# Shaping a minibinder for a grass DJ-1/PfpI protein

Our target was a DJ-1/PfpI domain-containing protein from the grass family, Poaceae, and the sequence may represent just one domain of it.

Target sequence: MTVDWADIDVDDYECVVVPNGRSPELLVTKEEAVALVAKFAAKGEVVGSINQGHLVLAAAGLLKGKRCAGRVPMRVISNLTGAVGVEPEGAVTDGKLVTAASWPDLAEFIAHLVDLLGITVSF

The site combined a largely hydrophobic strand, the helices around it, and loops that included both ends of the chain. Against it we had a minibinder of 65 residues.

Starting binder: PSKRILILSPDDGLYVFRDDGGSSTGEVLRRPDGDEDSESARFVRALRAYVKSLEAFDEFMRRFQ

A model of the two together, with the target as the first chain:
């Protein structure tokens, strides 16, 4: 069964992630994808992105006033859209926003995300 | 309670990772256009592997308390 973007109810989720790759360049041109990410943020849910995935967050206005992680050119785009501190490496959590600079930072990104969401820690 | 993570795919795909406090699953809600979006799929695999390693570590700690 295929679910349409319009059928996504943000209340069914605790988090949305936009991964890295050339793919966010196409995704950012889709108004429904940008709007969906903005809805997650508006509901106070966790939003994550890796490197070029930041394009979607920037388009949704989510980097304004936030600390994040991003490599060039995402550092430039993040600053232009209002980020107040962009780390060139690693992962950064700022409130409900989790960002990572690049694929080498994937493990750190996931650790930040899992910790923020409270996944699978019993001690 | 369960945690659901929506993962966006550039090829119009949607993936879900769900964790139920000790078990986890990955689901495809909307298949990407074309054969596969390797970046989104790679992320889901990495996330699942990470969560499984936490589950395994937690099991180890309980056994060797």
């Amino acid at each position: 069964m295929t679910v349409d973007w319009a059928d996504i109810d943000v209340d069914d989720y605790e988090c949305v992630v936009v991964p890295n790759g050339r793919s966010p360049e196409l995704l950012v041109t889709k108004e429904e994808a940008v709007a969906l990410v903005a809805k997650f943020a508006a509901k106070g849910e966790v939003v994550g992105s890796i490197n070029q995935g930041h394009l979607v967050l920037a388009a949704a206005g989510l980097l304004k006033g936030k600390r994040c992680a991003g490599r060039v050119p995402m550092r430039v785009i993040s600053n232009l859209t209002g980020a107040v501190g962009v780390e060139p490496e690693g992962a950064v959590t700022d409130g409900k926003l989790v960002t990572a600079a690049s694929w080498p930072d994937l493990a750190e990104f996931i650790a930040h995300l899992v910790d923020l969401l409270g996944i699978t820690v019993s001690f | 309670p369960s945690k659901r993570i929506l993962i966006l795919s550039p090829d119009d795909g949607l993936y879900v990772f769900r964790d139920d406090g000790g078990s986890s699953t990955g689901e495809v809600l909307r298949r990407p256009d074309g054969d596969e979006d390797s970046e989104s799929a790679r992320f889901v695999r990495a996330l699942r592997a990470y969560v499984k390693s936490l589950e395994a570590f937690d099991e180890f700690m309980r056994r060797f308390q």

The binder's first strand paired with target residues Glu14 to Val17, while its first helix lay against the target's Leu106, Ile110 and their neighbours. A script chose the changes, making each on the best design so far, which we will call the baseline. All structures and effects on binding were computed, with each outcome judged from a predicted interface and none measured.

## 1. Tyrosine in place of Ile7

With tyrosine in place of the binder's Ile7, predicted engagement of the target waned. The isoleucine, on the first strand, had rested against target Pro19. An aromatic ring may have been too bulky there, but the variant could not be placed with confidence, so we had no new contacts to inspect.

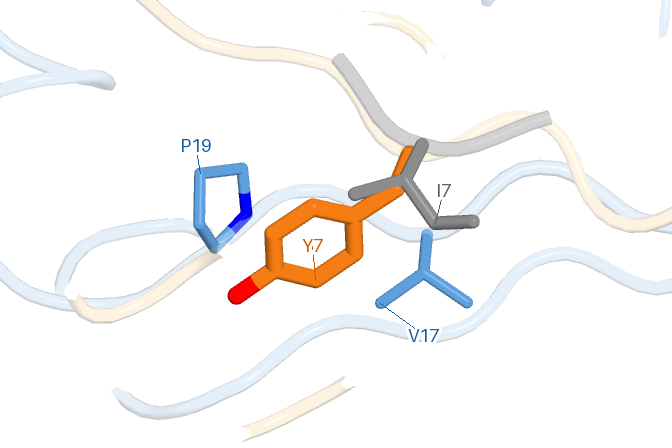
Tyrosine in place of Ile7 near target Val17 and Pro19, with the old side chain gray, the new one orange and target residues blue. Here and below, any dashes link polar atoms that lie close in one sampled model; a bond that most other predictions lack is treated as absent in the text.

## 2. Glutamine in place of Leu47

Next came glutamine in place of Leu47, and the result was predicted to bind more loosely than the baseline. This leucine on the first helix had met target Ile110. The variant's pose was uncertain, so we could only infer that a polar amide was a poor partner for that hydrocarbon surface.

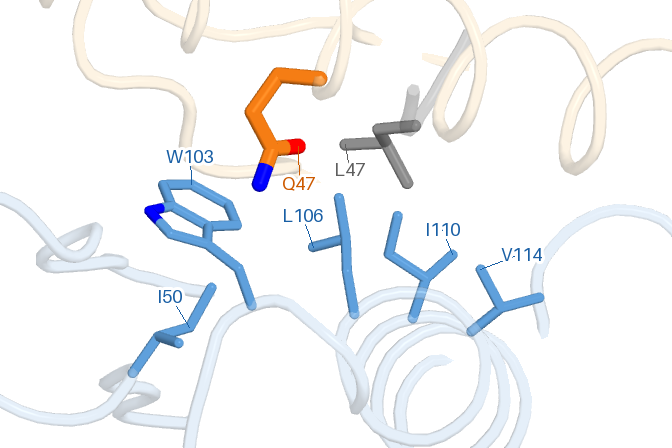
Glutamine in place of Leu47, laid onto the baseline's pose near target Leu106, Ile110 and Val114.

## 3. Lysine in place of Leu54

With lysine in place of Leu54, affinity was estimated to be far higher than the baseline's. On the second helix, leucine had only grazed target Val114 and Ile119, whereas lysine lay against Phe123, the target's last residue. Its long, flexible chain and positive tip may have suited that aromatic chain end.

The binder's Tyr50 also exchanged target Val114 for Val121 and Phe123, and its Glu39 gained a hydrogen bond to target Asn20, so the benefit may have been spread out. We carried Lys54 forward.

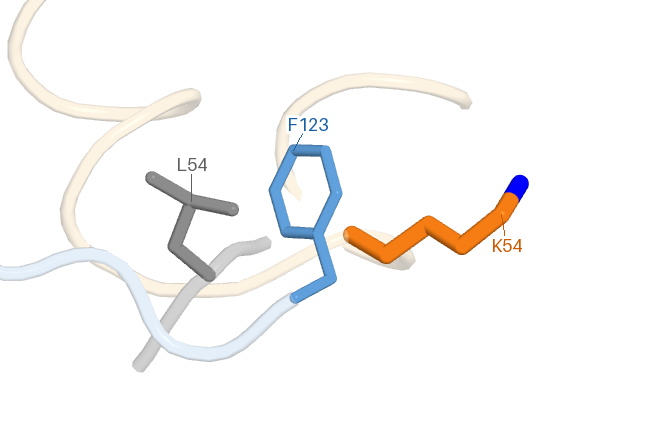
Lysine in place of Leu54 beside target Phe123, with the earlier binder laid onto the variant's pose.

## 4. Lysine in place of Glu36

With lysine in place of Glu36, modelled engagement persisted essentially unchanged. Neither side chain made a lasting target contact from this loop, which probably explained why reversing the charge mattered so little. The binder's Glu39 lost its hydrogen bond to target Asn20 at no evident cost, and we kept the baseline.

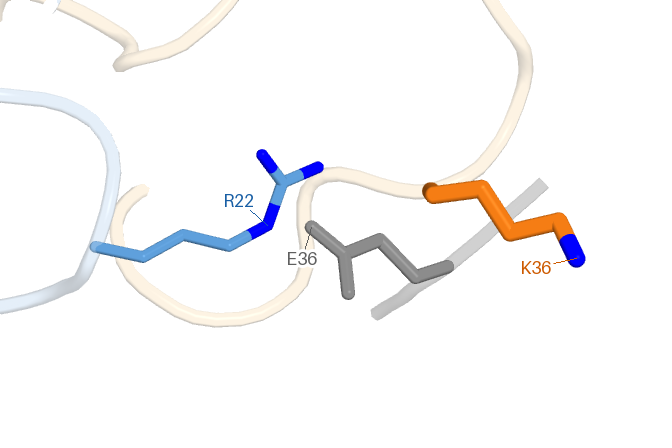
Lysine in place of Glu36, shown with target Arg22.

## 5. Isoleucine in place of Val51

Here the change was isoleucine in place of Val51, and it gave a looser predicted binder. Both residues touched target Ile119 from the first helix. Among other shifts, however, the binder's Phe43 lost target Ile110, suggesting that even one extra carbon could disturb how the helix sat.

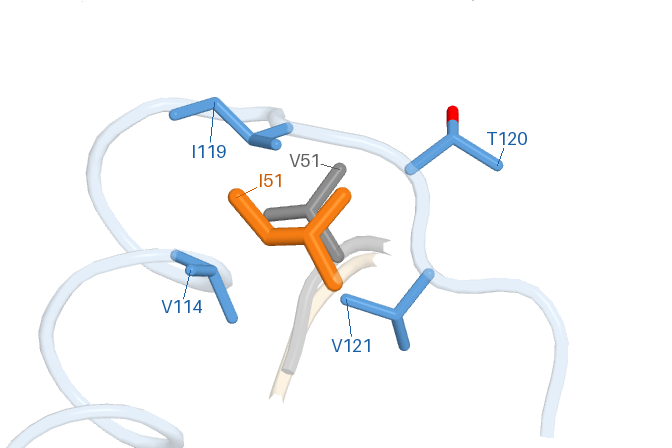
Isoleucine in place of Val51 near target Val114, Ile119 and Val121.

## 6. Isoleucine in place of Leu8

For isoleucine in place of the binder's Leu8, estimated affinity was higher than the baseline's. This first-strand position kept its backbone pairing with target Val17 and its packing against target Trp5 and Val16, while trading target Val18 for Leu36.

In the adjoining loop, the binder's Pro10 picked up target Val18, and its Asp11 bonded to the backbone of target Arg22. Isoleucine branches close to the backbone and favors strands, so it may have settled this whole stretch. Ile8 joined Lys54 in the baseline.

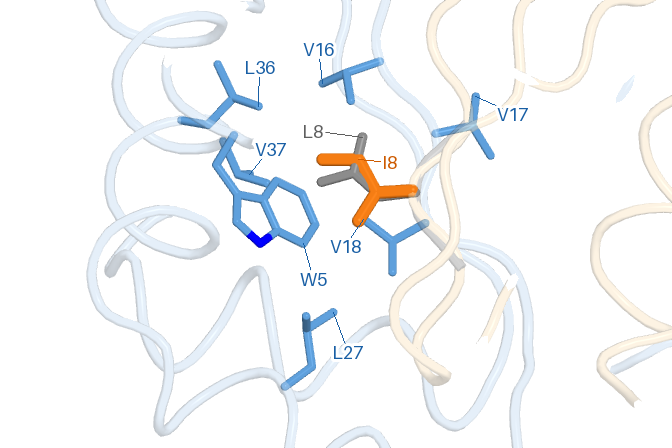
Isoleucine in place of Leu8 among target Trp5, Val16, Val18 and Leu36.

## 7. Methionine in place of Leu6

Computed engagement weakened with methionine in place of Leu6. Like leucine, methionine reached from the first strand to target Ile8, Tyr13, Val16 and Phe40, and the backbone pairing survived. Those contacts did not explain the decline, although the binder's Pro10 lost target Val18 and Asn20. Perhaps the more flexible chain filled the pocket less snugly.

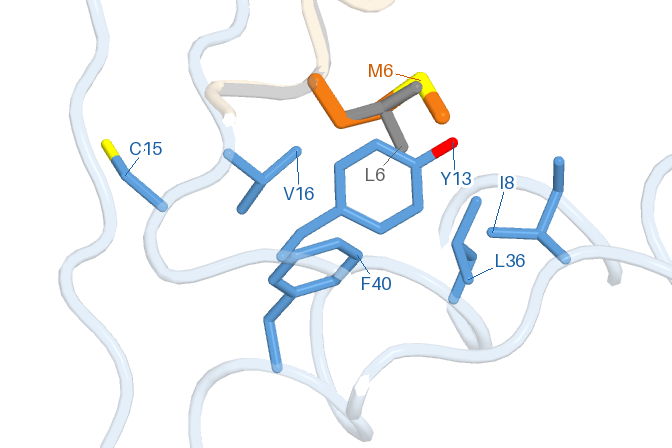
Methionine in place of Leu6 among target Ile8, Tyr13, Val16 and Phe40.

## 8. Tyrosine in place of Ile5

We then evaluated tyrosine in place of Ile5, and predicted binding was far looser than the baseline's. Isoleucine had nestled against target Cys15, Val17 and Leu117. Tyrosine gave up Val17 and reached target Glu14 and Ile119, while the binder's Lys3 lost target Ile119 and its Arg4 lost a hydrogen bond to target Glu14. The ring probably crowded the first strand, and new polar contacts elsewhere did not compensate.

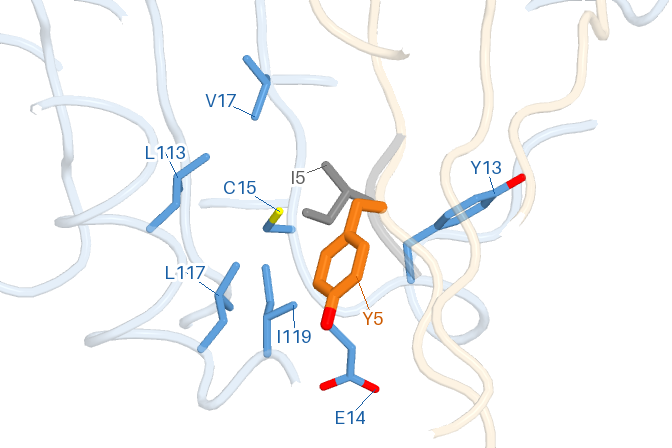
Tyrosine in place of Ile5 near target Glu14, Cys15, Val17, Leu117 and Ile119.

## 9. Asparagine in place of Ile7

With asparagine in place of Ile7, affinity was estimated to be far below the baseline's. Where isoleucine had packed against target Pro19, asparagine merely brushed it and target Val17. The binder's Pro10 also lost target Val18, Pro19 and Asn20. Taken with the tyrosine design at this position, this suggested a need for a moderately sized, wholly nonpolar side chain.

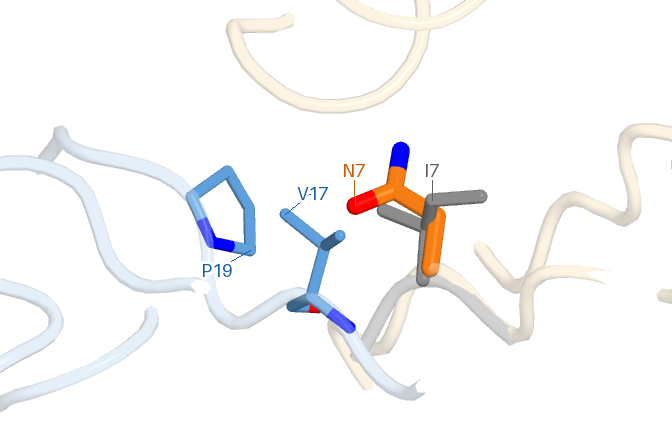
Asparagine in place of Ile7 beside target Val17 and Pro19.

## 10. Tryptophan in place of Leu29

Predicted engagement fell with tryptophan in place of Leu29. On the third strand, leucine had both touched target Val3 and paired with its backbone. Tryptophan kept the touch and added target Met1, but the pairing disappeared, as did the hydrogen bond from the binder's Arg30 to that same valine. Extra surface was apparently a poor exchange for those bonds.

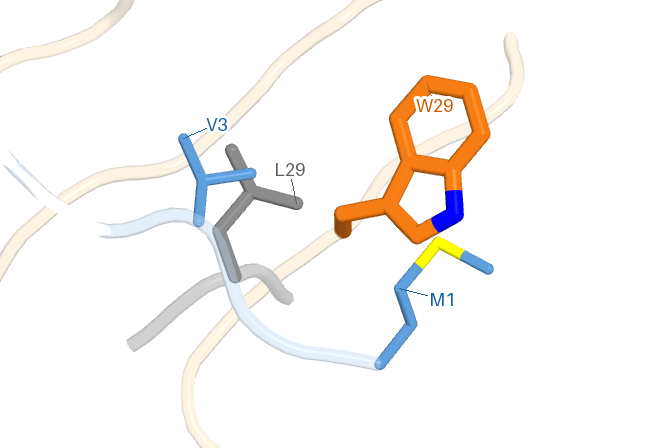
Tryptophan in place of Leu29 near target Met1 and Val3, with the baseline laid onto the variant's pose.

## 11. Isoleucine in place of Tyr50

The next design had isoleucine in place of Tyr50, and it was modelled as a much looser binder. From the first helix, tyrosine had spanned target Ile110, Ala111, Val121 and Phe123. Isoleucine held only Ile110 and Phe123, and the binder's Ala46 lost target Leu106. The shorter side chain seemed less able to bridge the target's helix and tail.

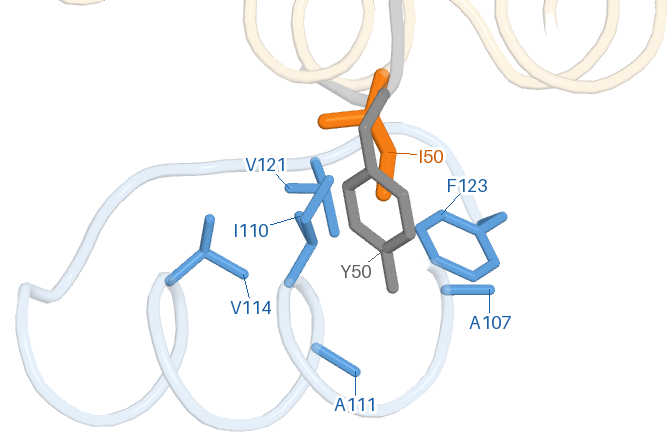
Isoleucine in place of Tyr50 among target Ile110, Ala111, Val121 and Phe123.

## 12. Tyrosine in place of Glu36

For tyrosine in place of Glu36, estimated affinity stayed close to the baseline's. Glutamate had only skimmed target Arg22, and tyrosine found no stable partner. As with lysine earlier, this loop position seemed to contribute little, and the change was not kept.

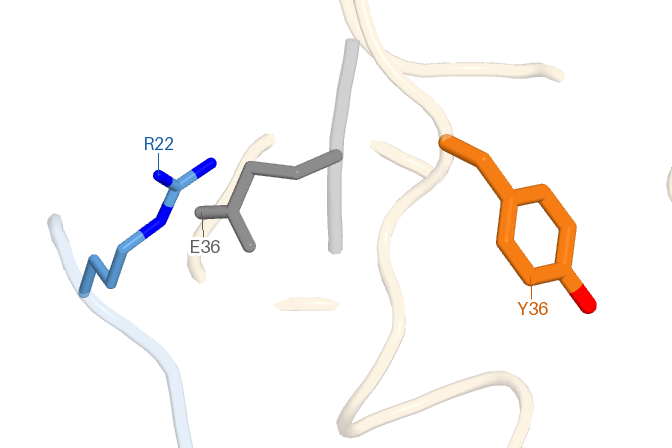
Tyrosine in place of Glu36, shown with target Arg22.

## 13. Tyrosine in place of Pro10

With tyrosine in place of Pro10, modelled engagement diminished. Just beyond the first strand, proline had fitted against target Val18 through Gly21, as well as Pro24. Tyrosine instead met target Ser23, Leu26 and Leu27, with a backbone hydrogen bond to Ser23, while the binder's Asp11 lost its bonds to the target loop. Proline's compact, rigid ring probably matched this bend better.

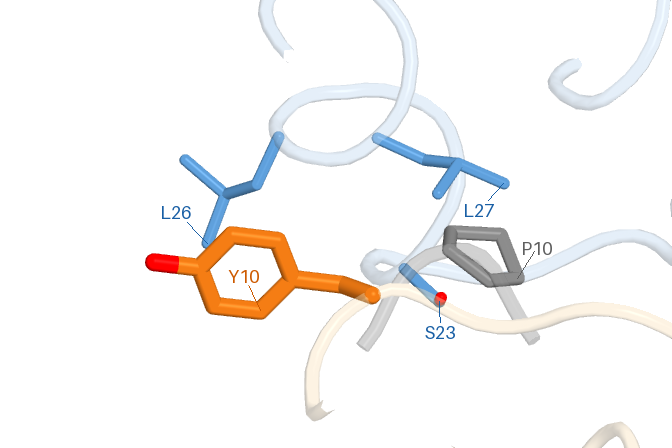
Tyrosine in place of Pro10 near target Ser23, Leu26 and Leu27, with the baseline laid onto the variant's pose.

## 14. Phenylalanine in place of Leu6

Phenylalanine in place of Leu6 came next, giving a design expected to bind far more loosely than the baseline. The ring kept leucine's partners and added target Leu36. Yet the binder's Ile8 shifted off target Val16, and its Pro10 lost target Val18 and Pro19. Since methionine had also disturbed that proline, leucine's exact shape seemed to matter for seating the strand.

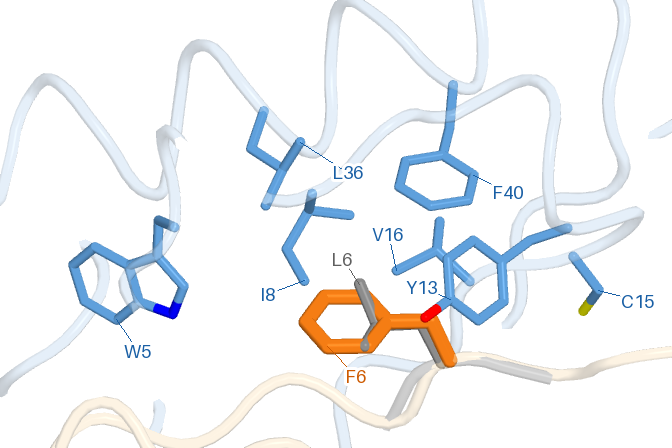
Phenylalanine in place of Leu6 among target Tyr13, Val16, Leu36 and Phe40.

## 15. Valine in place of Tyr50

With valine in place of Tyr50, affinity was estimated to be much lower than the baseline's. Valine retained target Ile110 and Val121 but missed Ala111 and Phe123, and the binder's Ala46 again lost target Leu106. Both smaller replacements suggested that hydrophobicity alone was insufficient without the ring's reach.

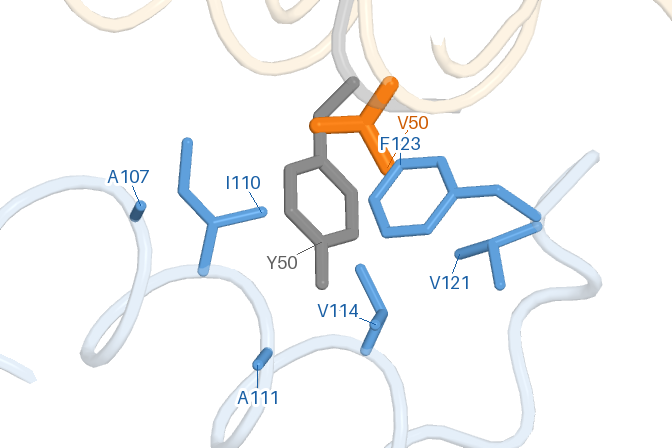
Valine in place of Tyr50 among target Ile110, Ala111, Val121 and Phe123.

## 16. Isoleucine in place of Val16

Computed engagement held about steady with isoleucine in place of the binder's Val16. Both side chains leaned on target Tyr13 from the second strand. There was apparently room for another carbon but no reward for it, so valine stayed.

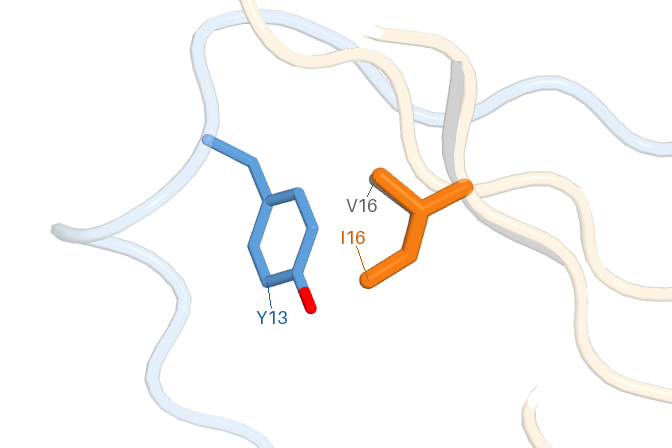
Isoleucine in place of the binder's Val16 beside target Tyr13.

## 17. Alanine in place of Ser53

We turned to alanine in place of Ser53, and the resulting binder was predicted to be far looser. In the loop between the helices, serine had only lightly touched target Ser122 and Phe123, and alanine made no persistent contact. So small a loss did not explain so large an effect. The hydroxyl may have helped organize the binder's own turn, but that remained conjecture.

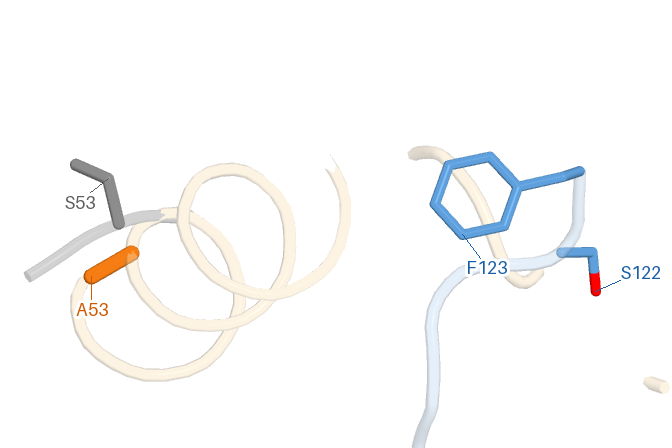
Alanine in place of Ser53 near target Ser122 and Phe123.

## 18. Glutamine in place of Asp11

For glutamine in place of Asp11, estimated affinity was similar to the baseline's. This loop aspartate had hydrogen-bonded to the backbone of target Arg22 and Ser23, whereas glutamine scarcely reached Arg22. The binder's Asp12 gained a hydrogen bond to target Trp5, which may have offset the loss. We kept aspartate.

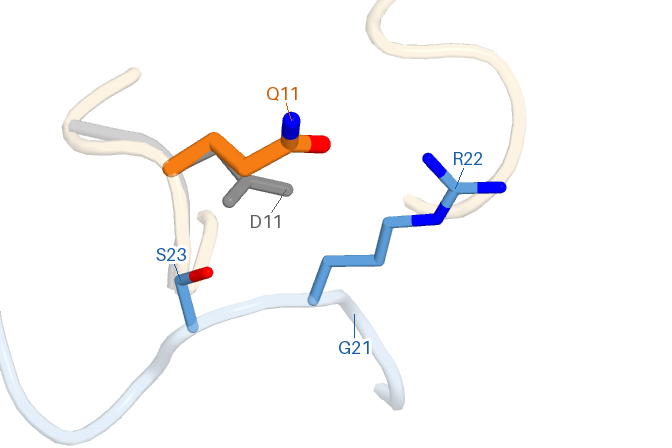
Glutamine in place of Asp11 near target Gly21, Arg22 and Ser23.

## 19. Serine in place of Asp19

With serine in place of Asp19, predicted engagement remained much the same. Both residues touched target Ile119 from the second strand, a contact that presumably had no need of a negative charge. The baseline stood.

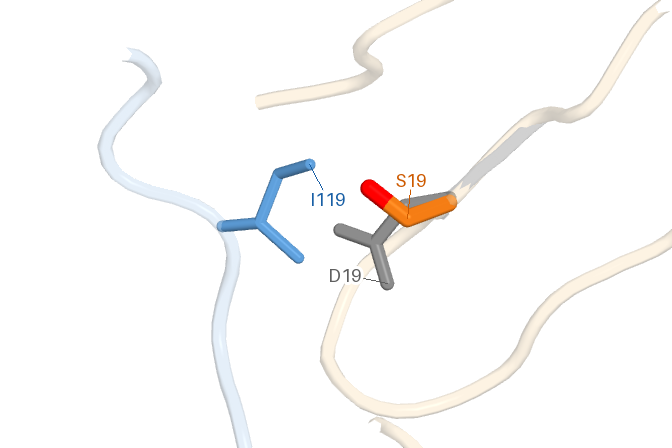
Serine in place of Asp19 beside target Ile119.

## What this target wanted from a binder

The best design was the sixth, carrying lysine in place of Leu54 and isoleucine in place of Leu8. It was predicted to bind far better than the starting binder, through a confidently modelled interface.

Final binder: PSKRILIISPDDGLYVFRDDGGSSTGEVLRRPDGDEDSESARFVRALRAYVKSKEAFDEFMRRFQ

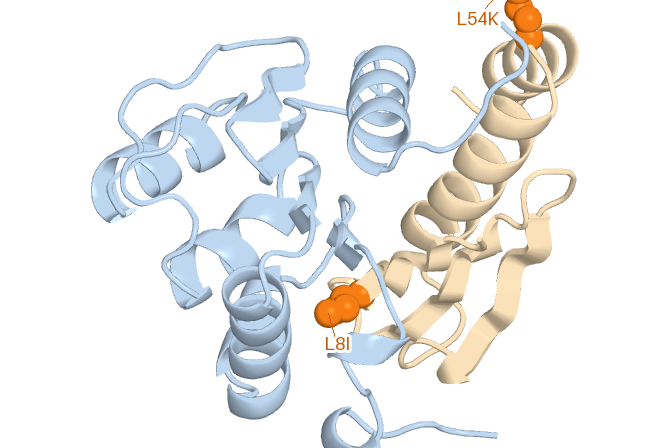
The whole final complex, with the target pale blue, the binder pale orange, and the binder's changed Ile8 and Lys54 side chains as orange spheres.

So what did the predictions favor? First, they favored a strand paired with the target's own and lined with branched aliphatic side chains: the binder's Ile5, Leu6, Ile7 and Ile8, followed by compact Pro10. The binder's Leu29 supplied another backbone pairing, at target Val3.

Second, they favored a hydrophobic helix face around target Ile110, with leucine at binder position 47, a far-reaching aromatic at 50 and small valine at 51. The binder's Phe43 packed broadly there too, though it was never varied. Near target Phe123, the preference was for serine at binder position 53 and lysine at 54. Binder positions 11, 16, 19 and 36 tolerated the changes tried, without gaining from them.

Finally, the predictions favored avoiding aromatic rings at binder positions 5, 6, 7, 10 and 29, methionine at 6, polar amides at 7 and 47, and smaller side chains at 50. At this site, a close fit that preserved the neighbouring contacts appeared to be worth more than added bulk.